# Design review of a nanobody against NrdH-redoxin

A serine on a β-strand of NrdH-redoxin, a small redox protein from Actinomycetota, marks this site: its backbone pairs directly with the backbone of the nanobody's CDR3 loop.

Target sequence: MTNPSDQQIEFYWRPGCPFCMTLERSLNKLNVPYAKRNIWENPADAAFVRSVANGNEVVPTVRIGGTSLVNPSAQQVVTTTNAELPGLLESPTQKSAGFRRRLRR

Starting nanobody: QVQLQESGGGLVQAGGSLKLSCTASGLTSEIGSMGWFRQIARKKREFVASINLDTGRTNYLDSVKGRFIISRDDAKNTLYLQMNSLKPEDTAVYYCAAIPKVITRSDTDRLFYWGQGTQVTVSS

Numbering runs sequentially along each chain and follows no antibody scheme. Structures and outcomes alike are computed, not measured, with each effect judged by comparing the scores of predicted interfaces.

In the starting design, binder Lys101 and Ile103 form backbone hydrogen bonds with that serine, Ser68, while binder Ile103 and Arg105 pair with target Val70. Binder Leu111 and Phe112 rest on the target helix bearing Gln76, Thr79, Thr80 and Ala83, and framework Phe47 covers its end. Each candidate is made from, and compared with, the best design so far, called the reference.

1. V102I and L111I, both in CDR3, are together predicted to be advantageous. Binder Ile102 keeps the valine's contact with target Val52, and Ile111 keeps the leucine's with target Gln76 and Thr79. Elsewhere, binder Arg57 now meets target Asp6, and the backbones of binder Pro100 and Thr108 gain hydrogen bonds to target Thr67 and Gln76, respectively. The isoleucines may seat the loop better, though neither can be credited alone. Both enter the reference.

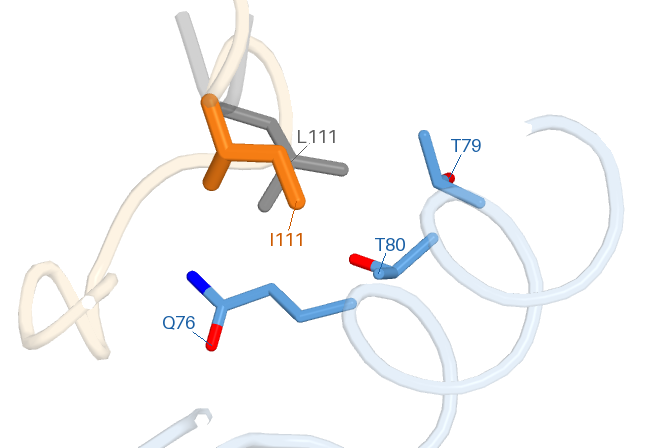
L111I beside target Gln76, Thr79 and Thr80, with the old side chain gray, the new one orange and the target's residues blue. Each close-up shows one of several predicted models, with close polar atoms joined by dashes; the text counts only contacts that most of the models share.

2. S33K in CDR1 with R105L in CDR3 makes a far poorer predicted binder. In the reference, Ser33 grazes target Glu84 and the Arg105 backbone hydrogen-bonds to target Gln76. A lysine might seem to suit the glutamate, but the candidate cannot be placed reliably on the target, and either edit could be responsible.

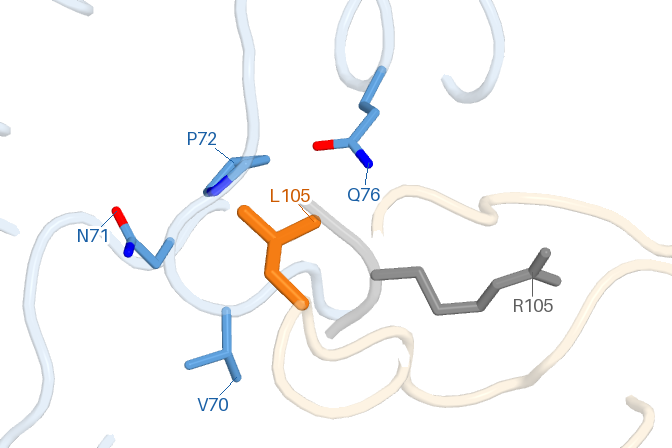
R105L with target Val70, Asn71, Pro72 and Gln76.

3. S33E and F112Y come out far behind in the prediction, leaving no dependable complex to inspect. The first puts a negative charge where binder Ser33 approaches target Glu84. The second adds a hydroxyl to the CDR3 ring that lies against target Thr79 and Ala83. Charge repulsion and crowding at the helix are both plausible causes.

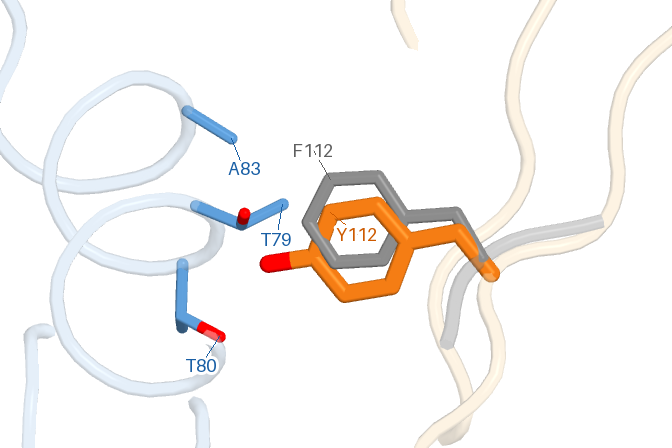
F112Y, laid onto the reference pose, with target Thr79, Thr80 and Ala83.

4. The CDR3 edits K101R and I103V are predicted to destabilize the complex severely. Both original residues pair with the target strand through their backbones, and binder Ile103 also leans on target Thr67. Conservative substitutions could in principle preserve that pairing, yet the binding mode becomes uncertain. Valine may fill too little space, or arginine may fit poorly.

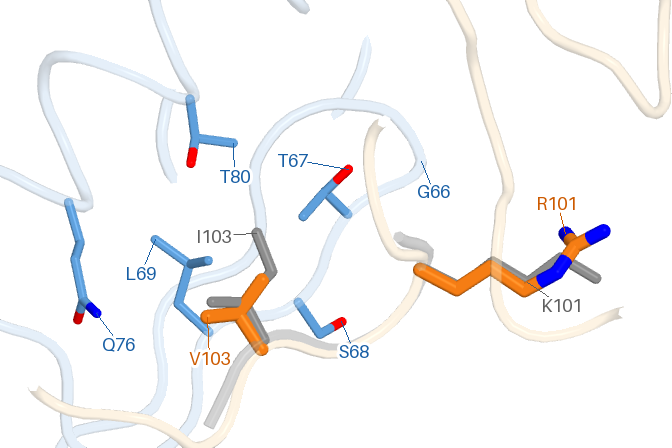
K101R and I103V among target Gly66, Thr67, Ser68, Leu69, Gln76 and Thr80.

5. R105Y alone is predicted to be highly damaging. Binder Arg105 bonds to target Gln76 through its backbone, which tyrosine could also do, so that contact does not explain why no credible pose remains. Arginine's charge or its long, flexible side chain may help support this part of CDR3.

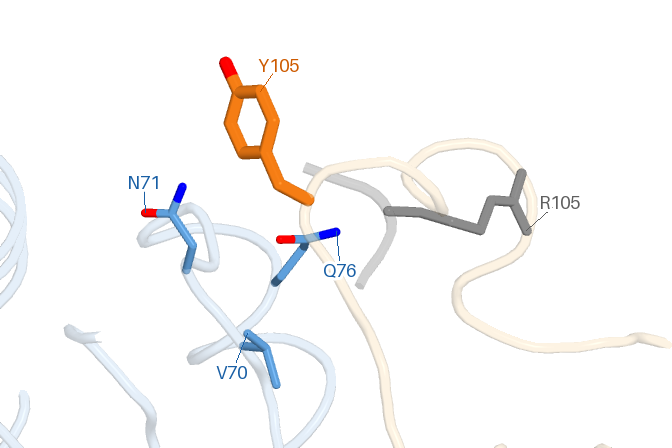
R105Y near target Val70, Asn71 and Gln76.

6. With I102D and I111D, the candidate is far inferior by the score. The reference's isoleucines cover target Val52 on one side and Gln76 and Thr79 on the other, whereas the aspartate version has no trustworthy placement. Burying short, charged side chains on these uncharged surfaces probably costs hydration while giving up hydrophobic packing.

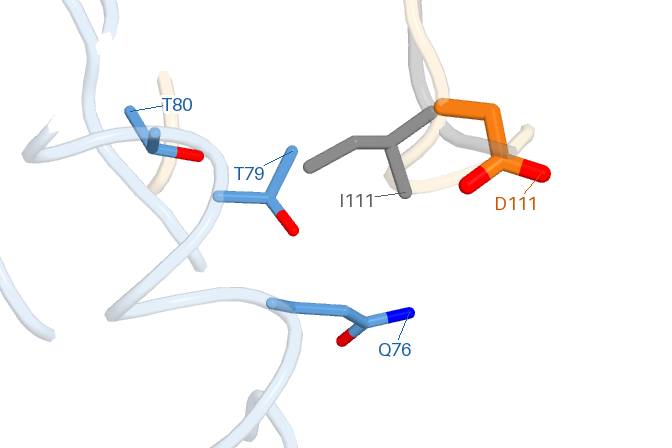
I111D, superimposed on the reference pose, with target Gln76, Thr79 and Thr80.

7. S106G, in CDR3, comes out behind in the prediction. Binder Ser106 only brushes target Asn71, Ser73 and Gln76, and glycine holds no consistent contact. In the binder, Phe37 also loses its packing against target Ala83, and Asp62 comes close to the like-charged target Glu90. A more flexible loop may let the whole nanobody shift.

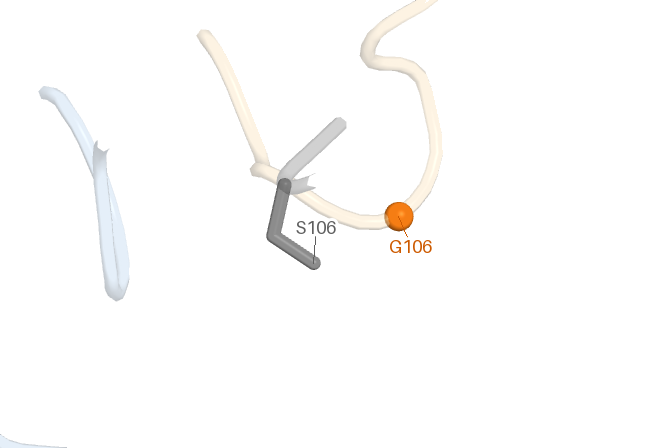
S106G, with the reference binder laid onto the new pose and no target residue near enough to draw.

8. Combining I103V with R105S gives a much poorer predicted binder. Binder Val103 retains the backbone bonds to target Ser68 and Val70, but its side chain meets target Leu69 instead of Thr67. Binder Ser105 loses the bond to target Gln76 and finds no lasting replacement. Strand pairing alone thus appears insufficient, although the effects of the edits cannot be separated.

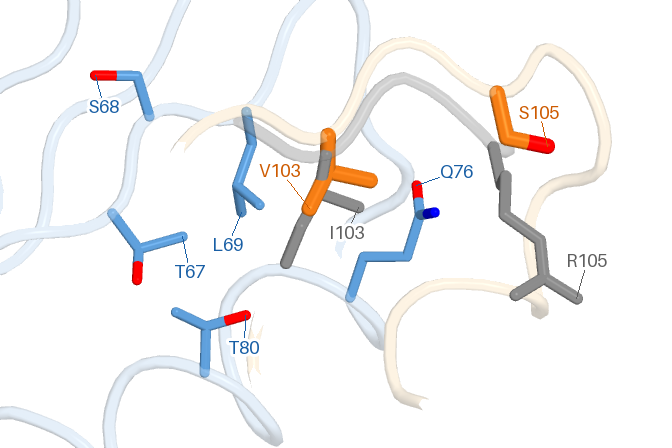
I103V and R105S with target Thr67, Ser68, Leu69, Gln76 and Thr80.

9. I99L plus R105Y is predicted to be very damaging. Binder Ile99, early in CDR3, lightly touches target Thr67, Ala83 and Glu84, while Arg105 makes its backbone bond to target Gln76. The new contacts are too uncertain to read. Since R105Y does similar harm alone, this shows only that leucine at 99 fails to rescue it.

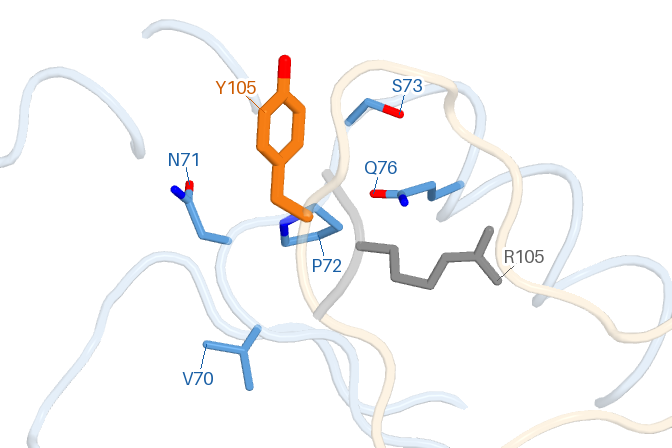
R105Y alongside target Val70, Asn71, Pro72, Ser73 and Gln76.

10. N59V in CDR2 and I102Q in CDR3 fall far behind in the prediction. The reference sets Asn59 against target Pro86 and Ile102 against target Val52, but this candidate finds no convincing pose. A polar amide is plausibly a poor partner for the target valine, though N59V may contribute too.

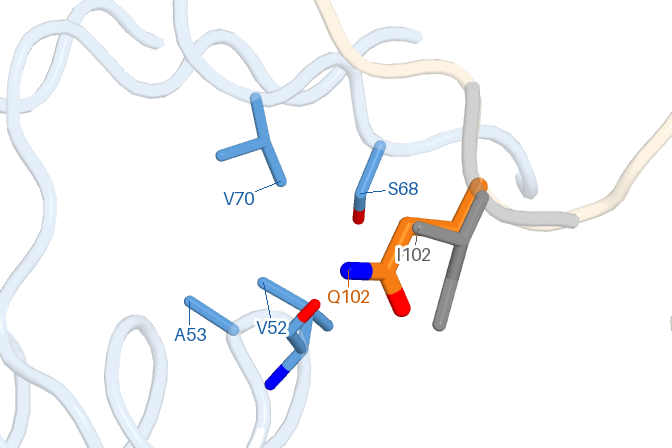
I102Q, overlaid on the reference pose, with target Val52, Ala53, Ser68 and Val70.

11. I102T with F112H is predicted to destabilize the complex greatly. Both edits put smaller, more polar side chains where the reference packs against the target, at Val52 and at Thr79 and Ala83. Reduced hydrophobic cover is a likely cause, but there is no reliable pose to confirm it.

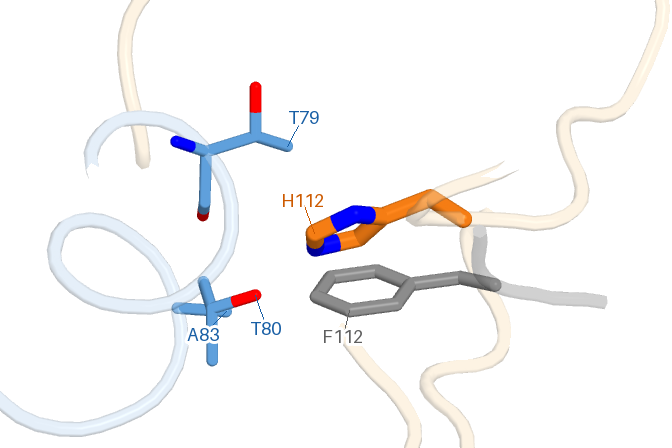
F112H with target Thr79, Thr80 and Ala83.

12. The single edit I103R is far inferior by the score. Binder Ile103 rests on target Thr67 while its backbone pairs with target Ser68 and Val70; with arginine, the nanobody's position is unresolved. Isoleucine is hydrophobic and favors strands, and a long, charged side chain probably cannot settle into the same space.

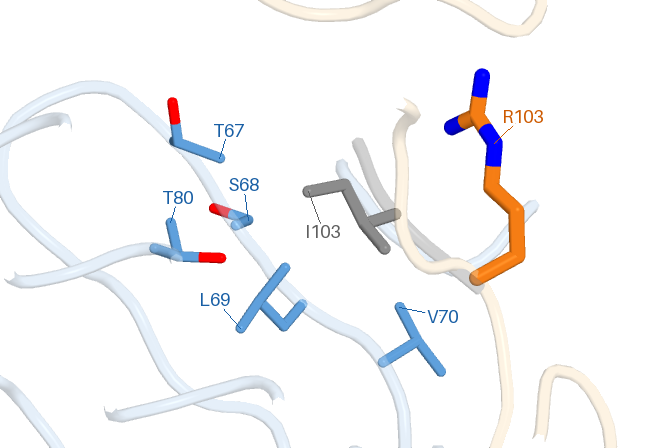
I103R among target Thr67, Ser68, Leu69, Val70 and Thr80.

13. P100N and F112I yield a far poorer predicted binder. In the reference, the Pro100 backbone bonds to target Thr67 and Phe112 covers target Thr79 and Ala83. Neither replacement can be located with confidence. Removing proline may loosen CDR3, and isoleucine may lack the aromatic ring's reach. Candidate 1 remains the reference.

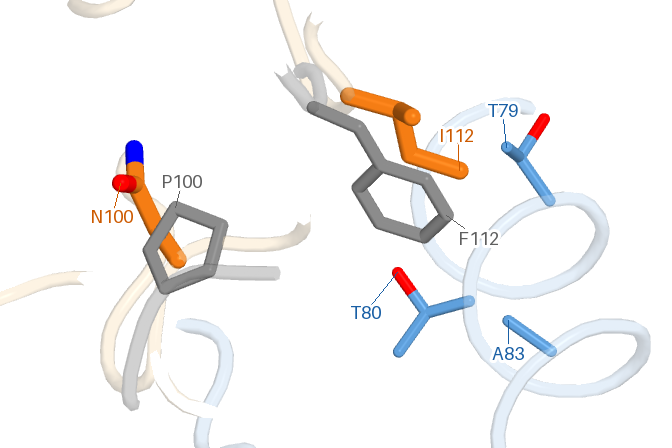
P100N and F112I, shown with target Thr79, Thr80 and Ala83.

14. N52R and T58I, both in CDR2, are predicted to stabilize the complex. Neither original residue holds a consistent contact with the target. Binder Arg52 now forms a salt bridge with target Asp6 and lies against target Gly66, while Ile58 stays out of contact. Arginine's reach and charge offer the likelier explanation, but the edit is not tested alone. Both are carried into the new reference.

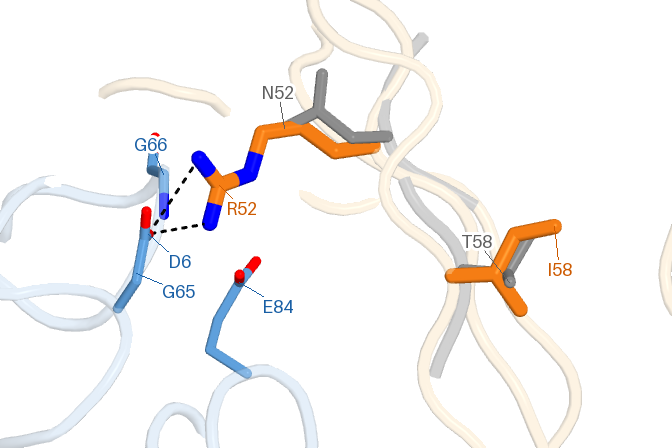
N52R and T58I with target Asp6, Gly65, Gly66 and Glu84.

15. S33G with K101V is inferior by the score. In the current reference, Ser33 hydrogen-bonds to target Glu84, and glycine gives up that contact. Binder Val101 keeps the lysine's backbone pairing with target Ser68. The missing hydroxyl is the visible loss, though removing the lysine side chain may also matter. Neither edit is kept.

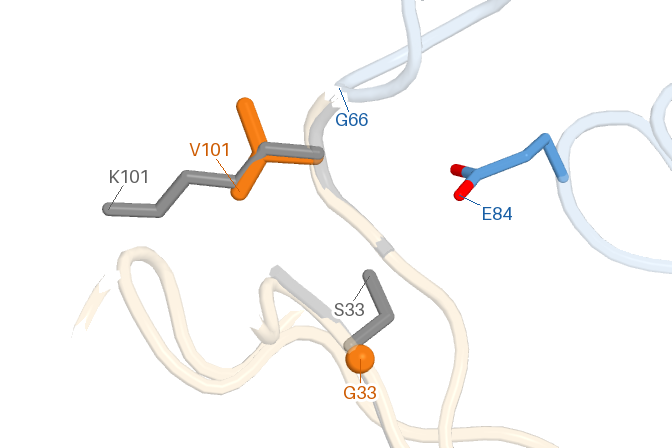
S33G and K101V with target Gly66 and Glu84.

16. S33T comes out ahead in the prediction. Binder Thr33 preserves the hydrogen bond to target Glu84 and also packs against that residue, presumably helped by its added methyl group. This appears to outweigh the loss of binder Asn59's hydrogen bond to the Glu84 backbone. The candidate becomes the reference.

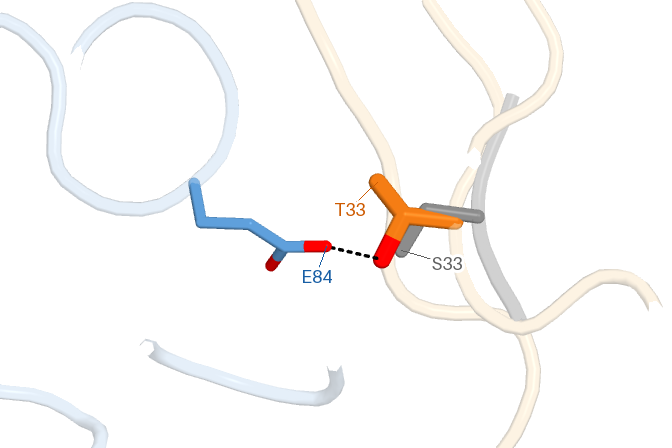
S33T beside target Glu84.

17. T104V and D107H, in CDR3, are predicted to be tolerated, scoring about level with the reference. Binder residue 104 skims target Val70 as either threonine or valine. Binder Asp107 has no regular partner, and histidine only just reaches target Gln76. Such marginal contacts may explain the indifference. The reference is unchanged.

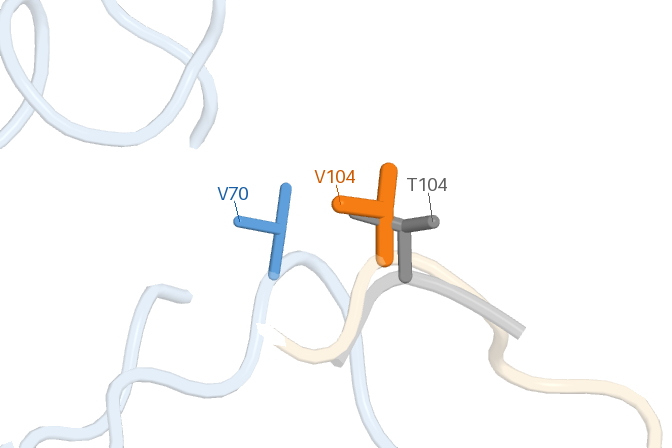
T104V beside target Val70.

18. R57K in CDR2 and I111Q in CDR3 make a poorer predicted binder. Binder Lys57 hydrogen-bonds to the backbone of target Asp6, which arginine only grazes, but binder Gln111 trades packing on target Gln76 and Thr79 for a faint touch on Gln76. The backbone bond to Gln76 passes from binder Thr108 to Thr104, binder Arg105 gains a bond to the target Pro72 backbone, and binder Phe112 leaves target Thr80. The new hydrogen bonds seem not to repay the lost helix packing, and both edits are dropped.

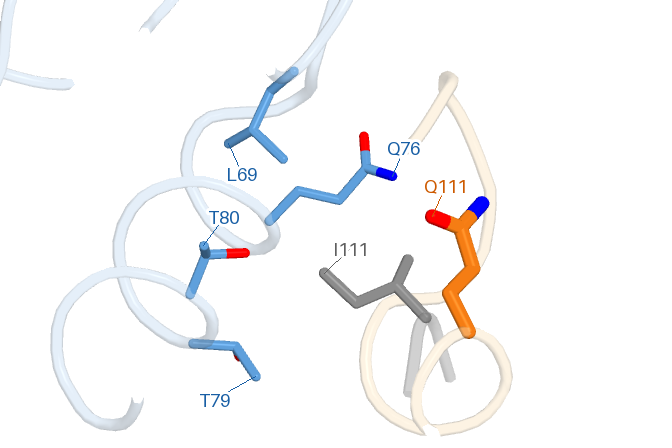
I111Q with target Leu69, Gln76, Thr79 and Thr80.

The best design overall is candidate 16, a far better predicted binder than the start. It carries S33T, N52R, T58I, V102I and L111I.

Final sequence: QVQLQESGGGLVQAGGSLKLSCTASGLTSEIGTMGWFRQIARKKREFVASIRLDTGRINYLDSVKGRFIISRDDAKNTLYLQMNSLKPEDTAVYYCAAIPKIITRSDTDRIFYWGQGTQVTVSS

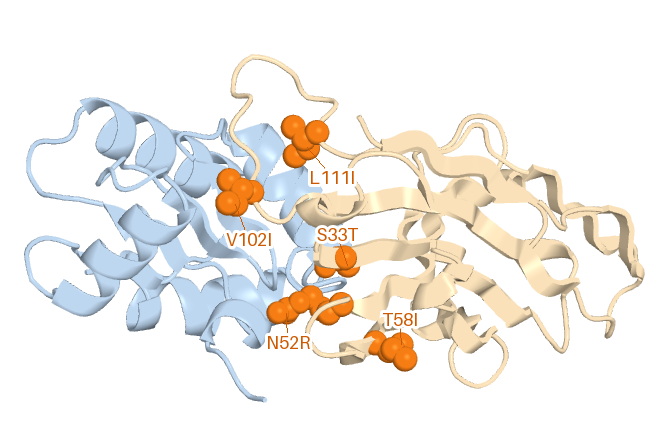
The whole final complex, with the target pale blue, the binder pale orange and the side chains that differ from the start as orange spheres.

The predictions favor a binder whose CDR3 pairs with the target strand at Ser68 and Val70 and surrounds that pairing with hydrophobic side chains. Binder Ile102 covers target Val52, binder Ile103 covers target Thr67 and Leu69, and binder Ile111 and Phe112 span the target helix from Gln76 to Ala83. Framework Phe37 and Phe47 add aromatic packing at that same alanine. Binder Arg105 and Ser106 are worth keeping despite their modest contacts. So are Pro100 and Lys101, although their evidence comes only from paired edits.

Around this core, the predictions favor partners for the target's acidic residues: a small hydroxyl-bearing side chain, preferably threonine, at binder position 33 for Glu84, and a long, positive one at 52 for Asp6. Binder positions 104 and 107 appear to allow some variation. The predictions argue against arginine at 103, tyrosine at 105 and glycine at 106. With the lesser certainty of paired edits, they also disfavor a charge at 33, a shorter side chain at 103, replacements for Phe112, and polar or charged residues at 102 and 111.